The target is a response regulator transcription factor from Bacteroidota, possibly a single domain of it.

Target sequence: MKIRTVIVDDHRILRDGIKALIREMDGVELVGEASNGFELIPLLKGCNVDLILMDINMPKMNGIDATREALKICPSVKVIVLSMHDDVNYYDSMVQLGVDGFLLKESNYDELEKAIKSVFDGRPYFSQELLLKLLRSKKETSLIQITNREREVLQLICQGLSTTEIAEKLYLSVSTIEKHRAELLVKTNSPNSTALAVYAIKNNLVNL

Starting minibinder sequence: SEEPEEFAEYARERREEFYEEYGEEYEDDEQAFRILLTRFFLLIVQIFVNEFPDLDDETLYYYFERIQEIFFGQ

Predicted starting complex, target first:
Amino acid sequence: MKIRTVIVDDHRILRDGIKALIREMDGVELVGEASNGFELIPLLKGCNVDLILMDINMPKMNGIDATREALKICPSVKVIVLSMHDDVNYYDSMVQLGVDGFLLKESNYDELEKAIKSVFDGRPYFSQELLLKLLRSKKETSLIQITNREREVLQLICQGLSTTEIAEKLYLSVSTIEKHRAELLVKTNSPNSTALAVYAIKNNLVNL
Amino acid sequence: SEEPEEFAEYARERREEFYEEYGEEYEDDEQAFRILLTRFFLLIVQIFVNEFPDLDDETLYYYFERIQEIFFGQ
């Protein structure tokens, strides 16, 4: 059985290059292509699609909106985002939508094949270069009211700092940091720091 | 302070704790569990980068692959 794949990208030359790579892959079949999200929708309704290679920046309907619509039509479809080196702004939105694959557009045959097969099998795949760029580019989101001090403590907990390191950085006593941690555990109904970190991620209280 | 190789065991322990904490809660919503696990993986990788700020990019890529295998390569 072949992985029925669609590519969505507004750059004809890049799209043609990826199509050529896919044609050489055992177990992967190109069943359609689109230059934007509006062209994608009829393809999803017209044939069985297992996986979408999705460009983030497209005219008319961007990759985030196209992914959202695709998942409404085909909730089981897998999506791999194709990104340029400098564009990591859509990452959190795509993770929240349930996208499991993240590649650079200049990925080679081996990386593209590995990502397609891994993501189809239900295993997330992140190119290492994109991971590093994402981690070096941070954005702040706040959805839940916690005090500014609690937010500072929470951010540092999620960055992996020990209680002592947090106390030193914020110029507070260790006992004061423990009090803030305890308040965060209570407010979030979290039994430990791992659960607290997960809550923070789930509710967009910290920058990754 | 710690060696990068020791971080692999830290990551494995945190993944096991995550499954113990949330595996049953999300038993009926596999997609939601995968999203949450993916976001937790990203937090662990962030902790690694923060703990070892002097590693070059090639070494970071090697450990990113290791941590990704720990979380998703089963």

All structures and binding effects described here were computed, and none was measured.

The first variant combined I35Q and L36V in the binder's second helix, and came out level with the starting design in the prediction. Binder Q35 lay against target G98 as isoleucine had, while the shorter V36 lost leucine's contacts with target V198 and K202. Those contacts apparently mattered little, or were offset by new hydrogen bonds from the binder's third helix. The starting design remained the baseline.

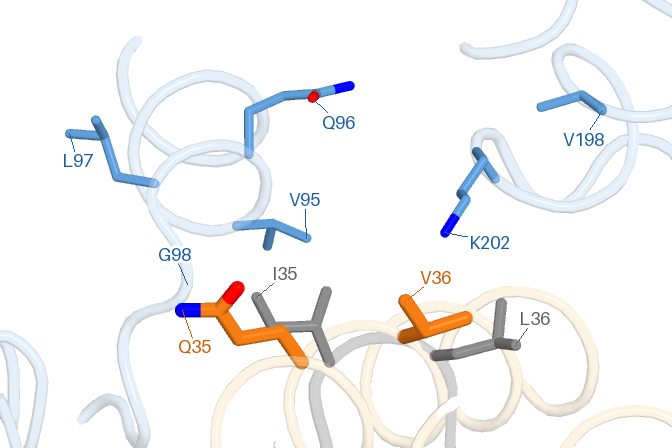
I35Q and L36V near target G98, V198 and K202, with old side chains gray, new ones orange and target residues blue. In every panel, a dashed line is a polar contact in that particular model; the text goes by what most predictions agree on, which may be fewer bonds.

R39F with L42V also had a neutral predicted effect. Binder R39 had hydrogen-bonded to target N204 and the backbone of I201. In a shifted pose, F39 instead lay among target Y91, D92, V95, Q96 and V198, while V42 still met target F126. Trading polar bonds for aromatic packing may have been an even exchange, and neither edit was kept.

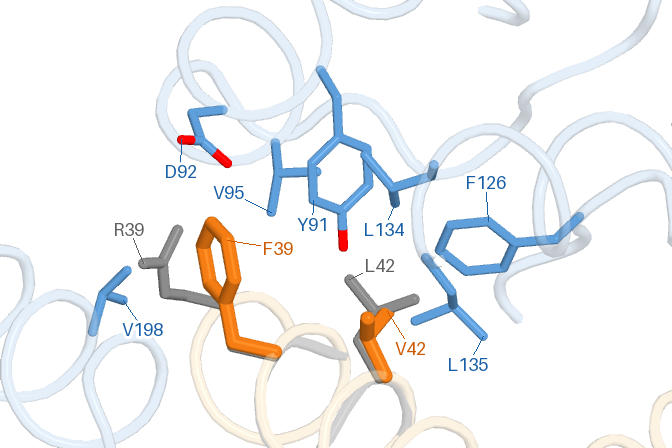
R39F and L42V with target Y91, D92, V95, F126 and V198.

The variant carrying Q31R, R39E and P53E came out ahead in the prediction and became the baseline. Binder R31 reached the backbone of target P75 with a hydrogen bond, and E53, in a loop, formed a salt bridge with target K139 where proline had made no lasting contact. E39 gave up arginine's bonds and only grazed target V95 and Q96. The binder shifted, loosening its first helix from target T194, A195 and V198 and bringing its L42 and L43 against target V95 and V186, respectively. The new polar anchors may have favored this placement, but no single edit can be credited.

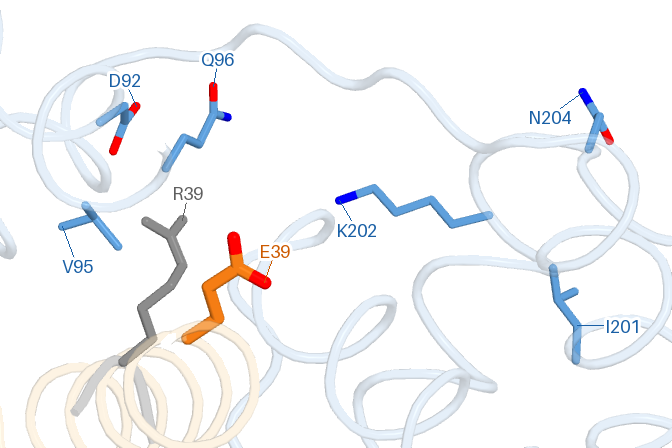
R39E with target V95, Q96, I201 and N204.

For T38I with F72E, the predicted effect was negative, and both were dropped. Binder T38 had rested on target F126, and F72 on target P124. The variant could not be placed reliably, so its contacts were uncertain. Putting a charge against a nonpolar patch was one plausible cause, though the pair alone could not establish that.

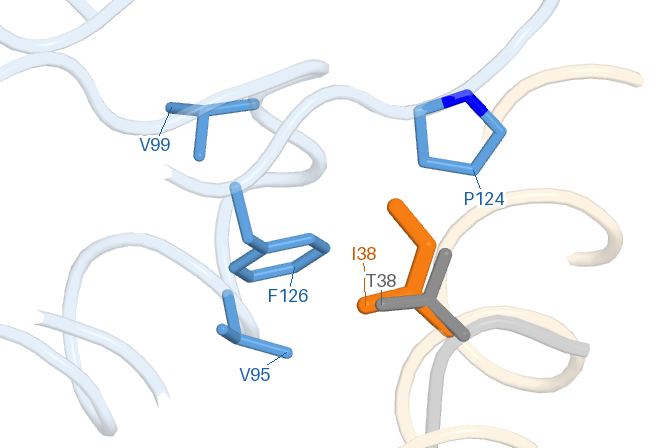
T38I with target V95, V99, P124 and F126.

F64M, in the third helix, had a positive predicted effect and was carried forward. The binder's phenylalanine had touched target Q128, L131, L132 and L135, whereas methionine touched only L131 and L132. Fewer contacts thus accompanied a better result, perhaps because a flexible hydrophobic chain fitted between the leucines more comfortably than a rigid ring.

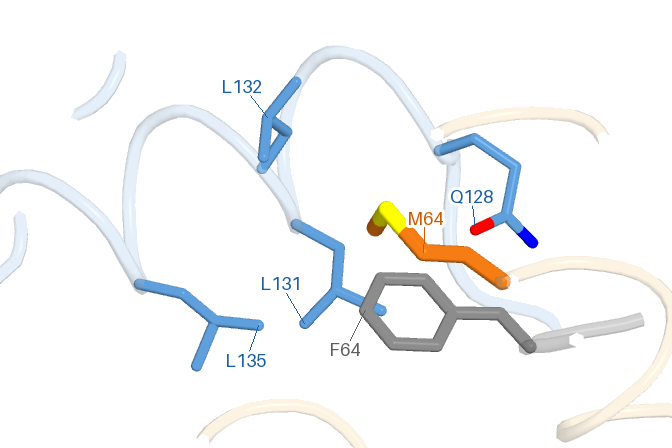
F64M with target Q128, L131, L132 and L135.

Pairing T38I with E65D left the prediction about even, and the baseline stood. Binder I38 met both target P124 and F126, while D65 lost glutamate's salt bridge to target K114. The pose moved, and binder R34 lost its bond to the backbone of target V99. Since isoleucine was tolerated here, F72E became the likelier cause of the earlier setback.

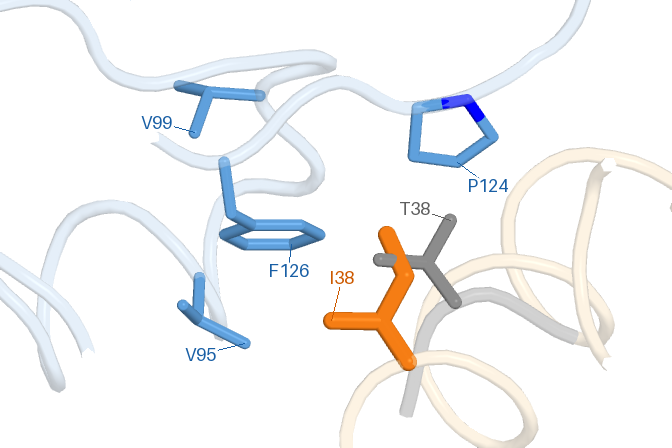
T38I beside target P124 and F126, with V95 and V99.

E65D alone made no appreciable predicted difference and was not kept. Aspartate has the same charge but is one carbon shorter, and it only brushed target K114 and Q128. The lost salt bridge to K114 seemed to have contributed little.

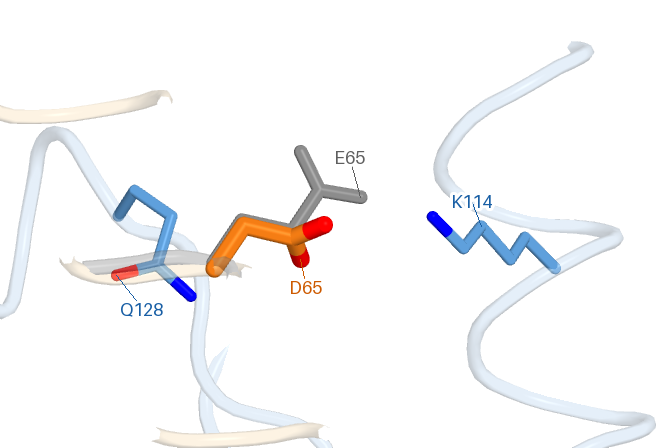
E65D with target K114 and Q128.

With V49E and Q68L, the design fell far behind in the prediction, and the baseline was retained. Binder E49 exchanged valine's nonpolar contact with target L132 for a salt bridge to target R136. L68 touched target F126, Q128 and L131, but could not replace glutamine's hydrogen bond to the F126 backbone. As the pose shifted, binder R34 lost its backbone bonds to target G98 and V99 and approached the like-charged target K78, while binder Q46 lost its bond to target L135. These losses probably outweighed the new contacts, although either edit could have triggered them.

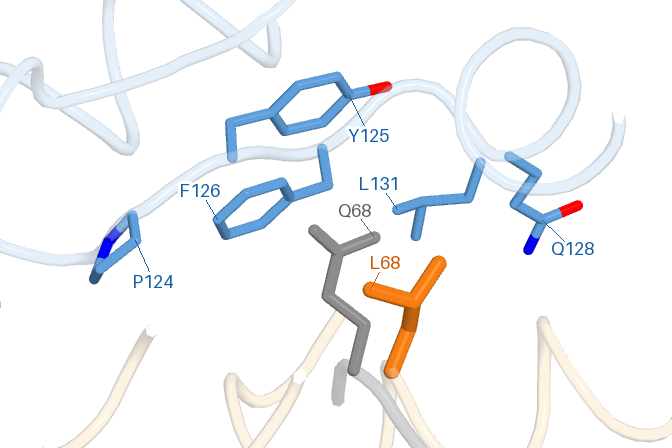
Q68L with target F126, Q128 and L131.

The predicted effect of M64T was negative, so methionine stayed. Threonine hydrogen-bonded to target Q128 but no longer reached target L131 and L132, and binder V49 and D57 also lost touch with L132. Taken with F64M, this suggested that position 64 needed a side chain long and nonpolar enough to cover the leucines, preferably a flexible one.

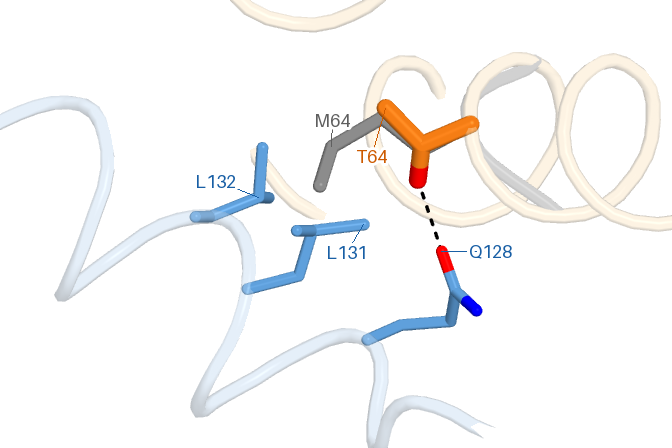
M64T with target Q128, L131 and L132.

F41Y and Y61L together came out ahead in the prediction, and both entered the baseline. Binder Y41 preserved the ring's contacts with target F126 and L131 and added a hydrogen bond to target Q128. The smaller L61 covered the same target residues as tyrosine had, Q128, E129 and L132, and binder L42 gained contact with target L131. Adding a polar bond without sacrificing packing was a plausible benefit, but the edits were never separated.

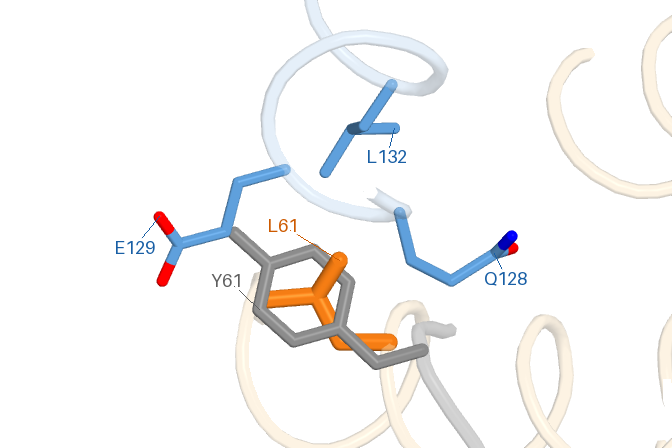
Y61L with target Q128, E129 and L132.

V45T had a positive predicted effect and was adopted. Threonine resembles valine in shape, with a hydroxyl replacing one methyl group. It kept the contact with target L135 but lost that with L131, and binder M64 drew away from target Q128. No new bond to the target appeared, so the contacts did not explain the gain.

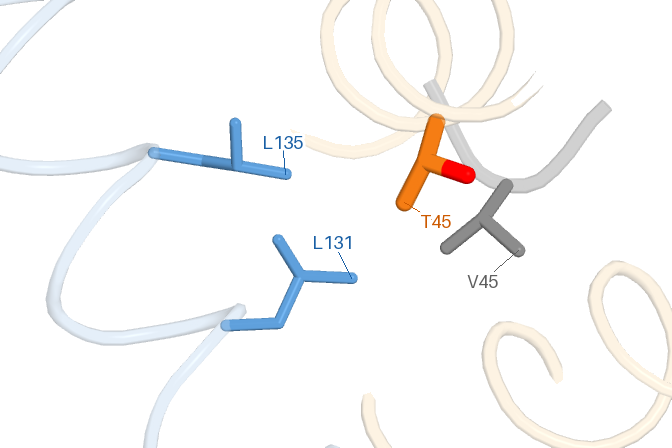
V45T with target L131 and L135.

On this baseline, E65D again came out level in the prediction and was set aside. Binder E65 had been leaning on target Q128, which aspartate scarcely reached, and binder L43 lost its contacts with target E183 and V186. Position 65 still appeared indifferent to which acid it held.

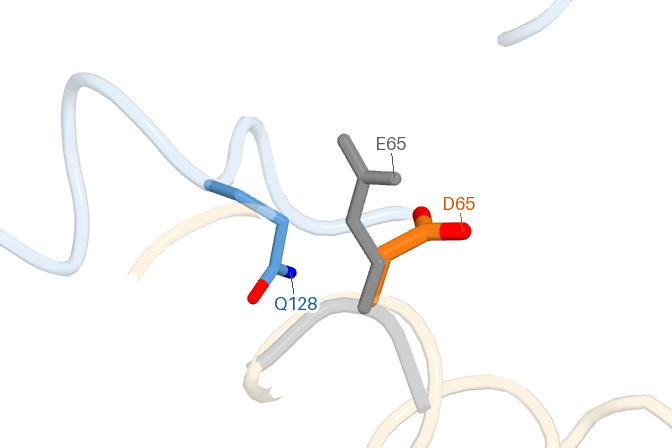
E65D with target Q128.

The combination of R34K and N50D was neutral in the prediction, leaving the baseline unchanged. In a shifted pose, binder K34 retained arginine's salt bridge to target D100 and its bond to the G98 backbone, but lost target V99 and P124. D50 hardly touched target K139, against which asparagine had rested. Placing an acid near a lysine did not guarantee a salt bridge.

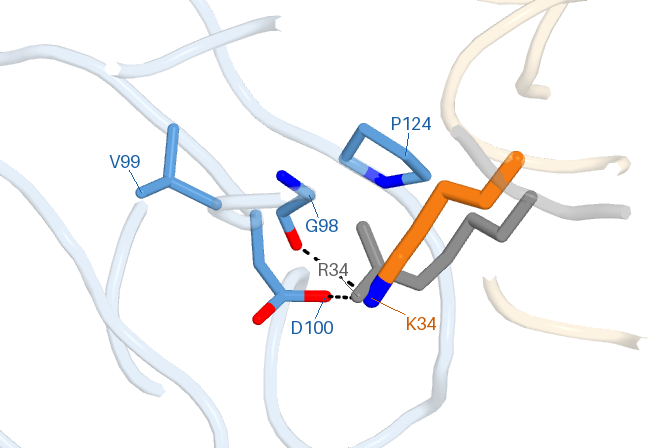
R34K with target G98, V99, D100 and P124.

E21P with F72W came out behind in the prediction, and neither was retained. Binder position 21 made no lasting target contact before or after, though proline can disrupt a helix such as the one it occupied. W72 still met target P124 but lost F126, and binder L43 and L60 also lost contacts. A disturbed first helix or an oversized ring could each have been responsible.

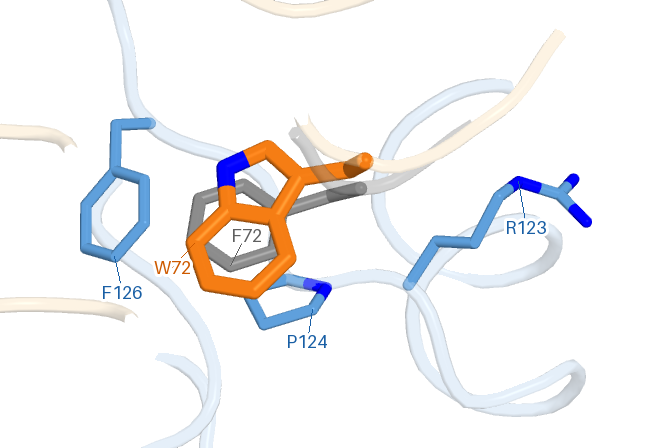
F72W with target R123, P124 and F126.

For R34L with L36I, the predicted effect was negligible, and the baseline held. Binder L34 kept only the contact with target P124, giving up arginine's polar bonds, while position 36 stayed off the interface. Binder R31, however, gained a salt bridge to target D100 and a bond to the backbone of target V77. The neighboring arginine may have compensated for the missing one.

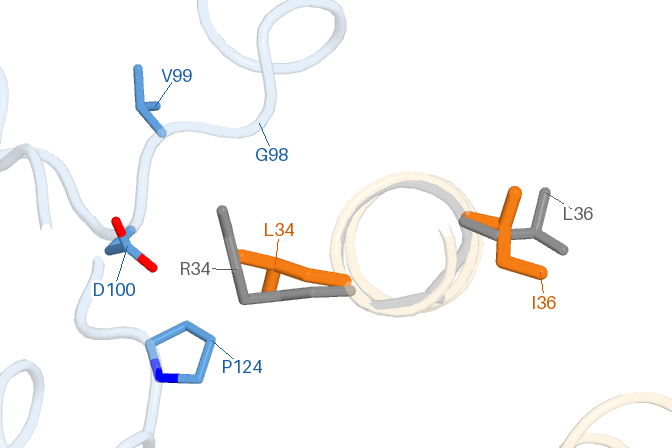
R34L and L36I with target G98, V99, D100 and P124.

A variant with E39Q, F72L and Q74M had a negative predicted effect and was not adopted. In the baseline, binder E39 had come to form a salt bridge with target K179, which neutral glutamine lost. L72 still touched target P124 and F126, and M74 settled against target R123, but the pose shifted and binder Y41 lost target F126. The missing charge pair and weaker aromatic packing were both possible causes.

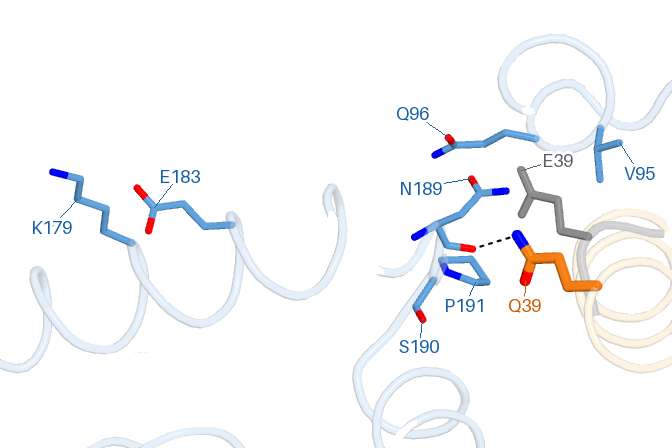
E39Q with target V95, Q96, K179 and E183.

The best design was therefore the baseline established by V45T, which also carried Q31R, R39E, F41Y, P53E, Y61L and F64M. It came out far ahead of the starting design in the prediction, with a confidently modelled interface.

Final sequence: SEEPEEFAEYARERREEFYEEYGEEYEDDERAFRILLTEFYLLITQIFVNEFEDLDDETLLYYMERIQEIFFGQ

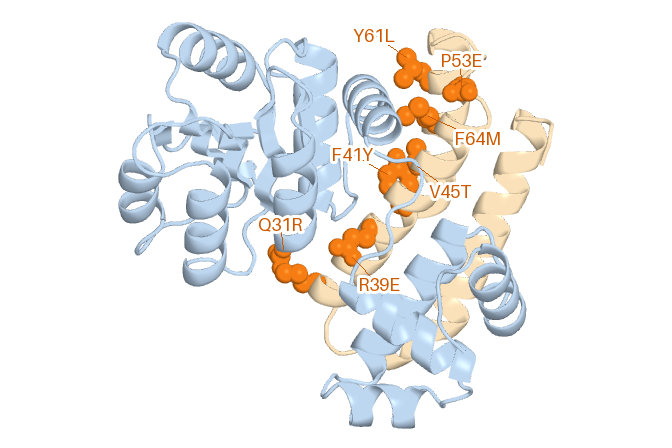
The whole final complex, with the target pale blue, the binder pale orange and side chains that differ from the start as orange spheres.

Overall, the predictions favored a binder whose second and third helices covered the target's nonpolar surface at P124, F126, L131, L132 and L135. The preferred design placed tyrosine at binder position 41, where it could both pack and bond to target Q128, with leucines at 42, 60 and 61 and phenylalanine at 72. The clearest individual preferences were flexible methionine at 64 and threonine over valine at 45.

Around that core, the favored design bonded to the target's backbone through binder R31, R34, Q46 and Q68. Its acids E39, E53 and D57 paired with target K179, K139 and R136, respectively. Binder positions 34, 36, 38 and 65 tolerated the substitutions tried.

The predictions argued against a short polar residue at binder position 64, and most strongly against combining a charge at 49 with the loss of glutamine at 68. Every variant replacing F72 also fell behind, though always alongside other edits. New polar bonds tended to accompany predicted gains when the nonpolar core stayed covered, and losses when they came at its expense.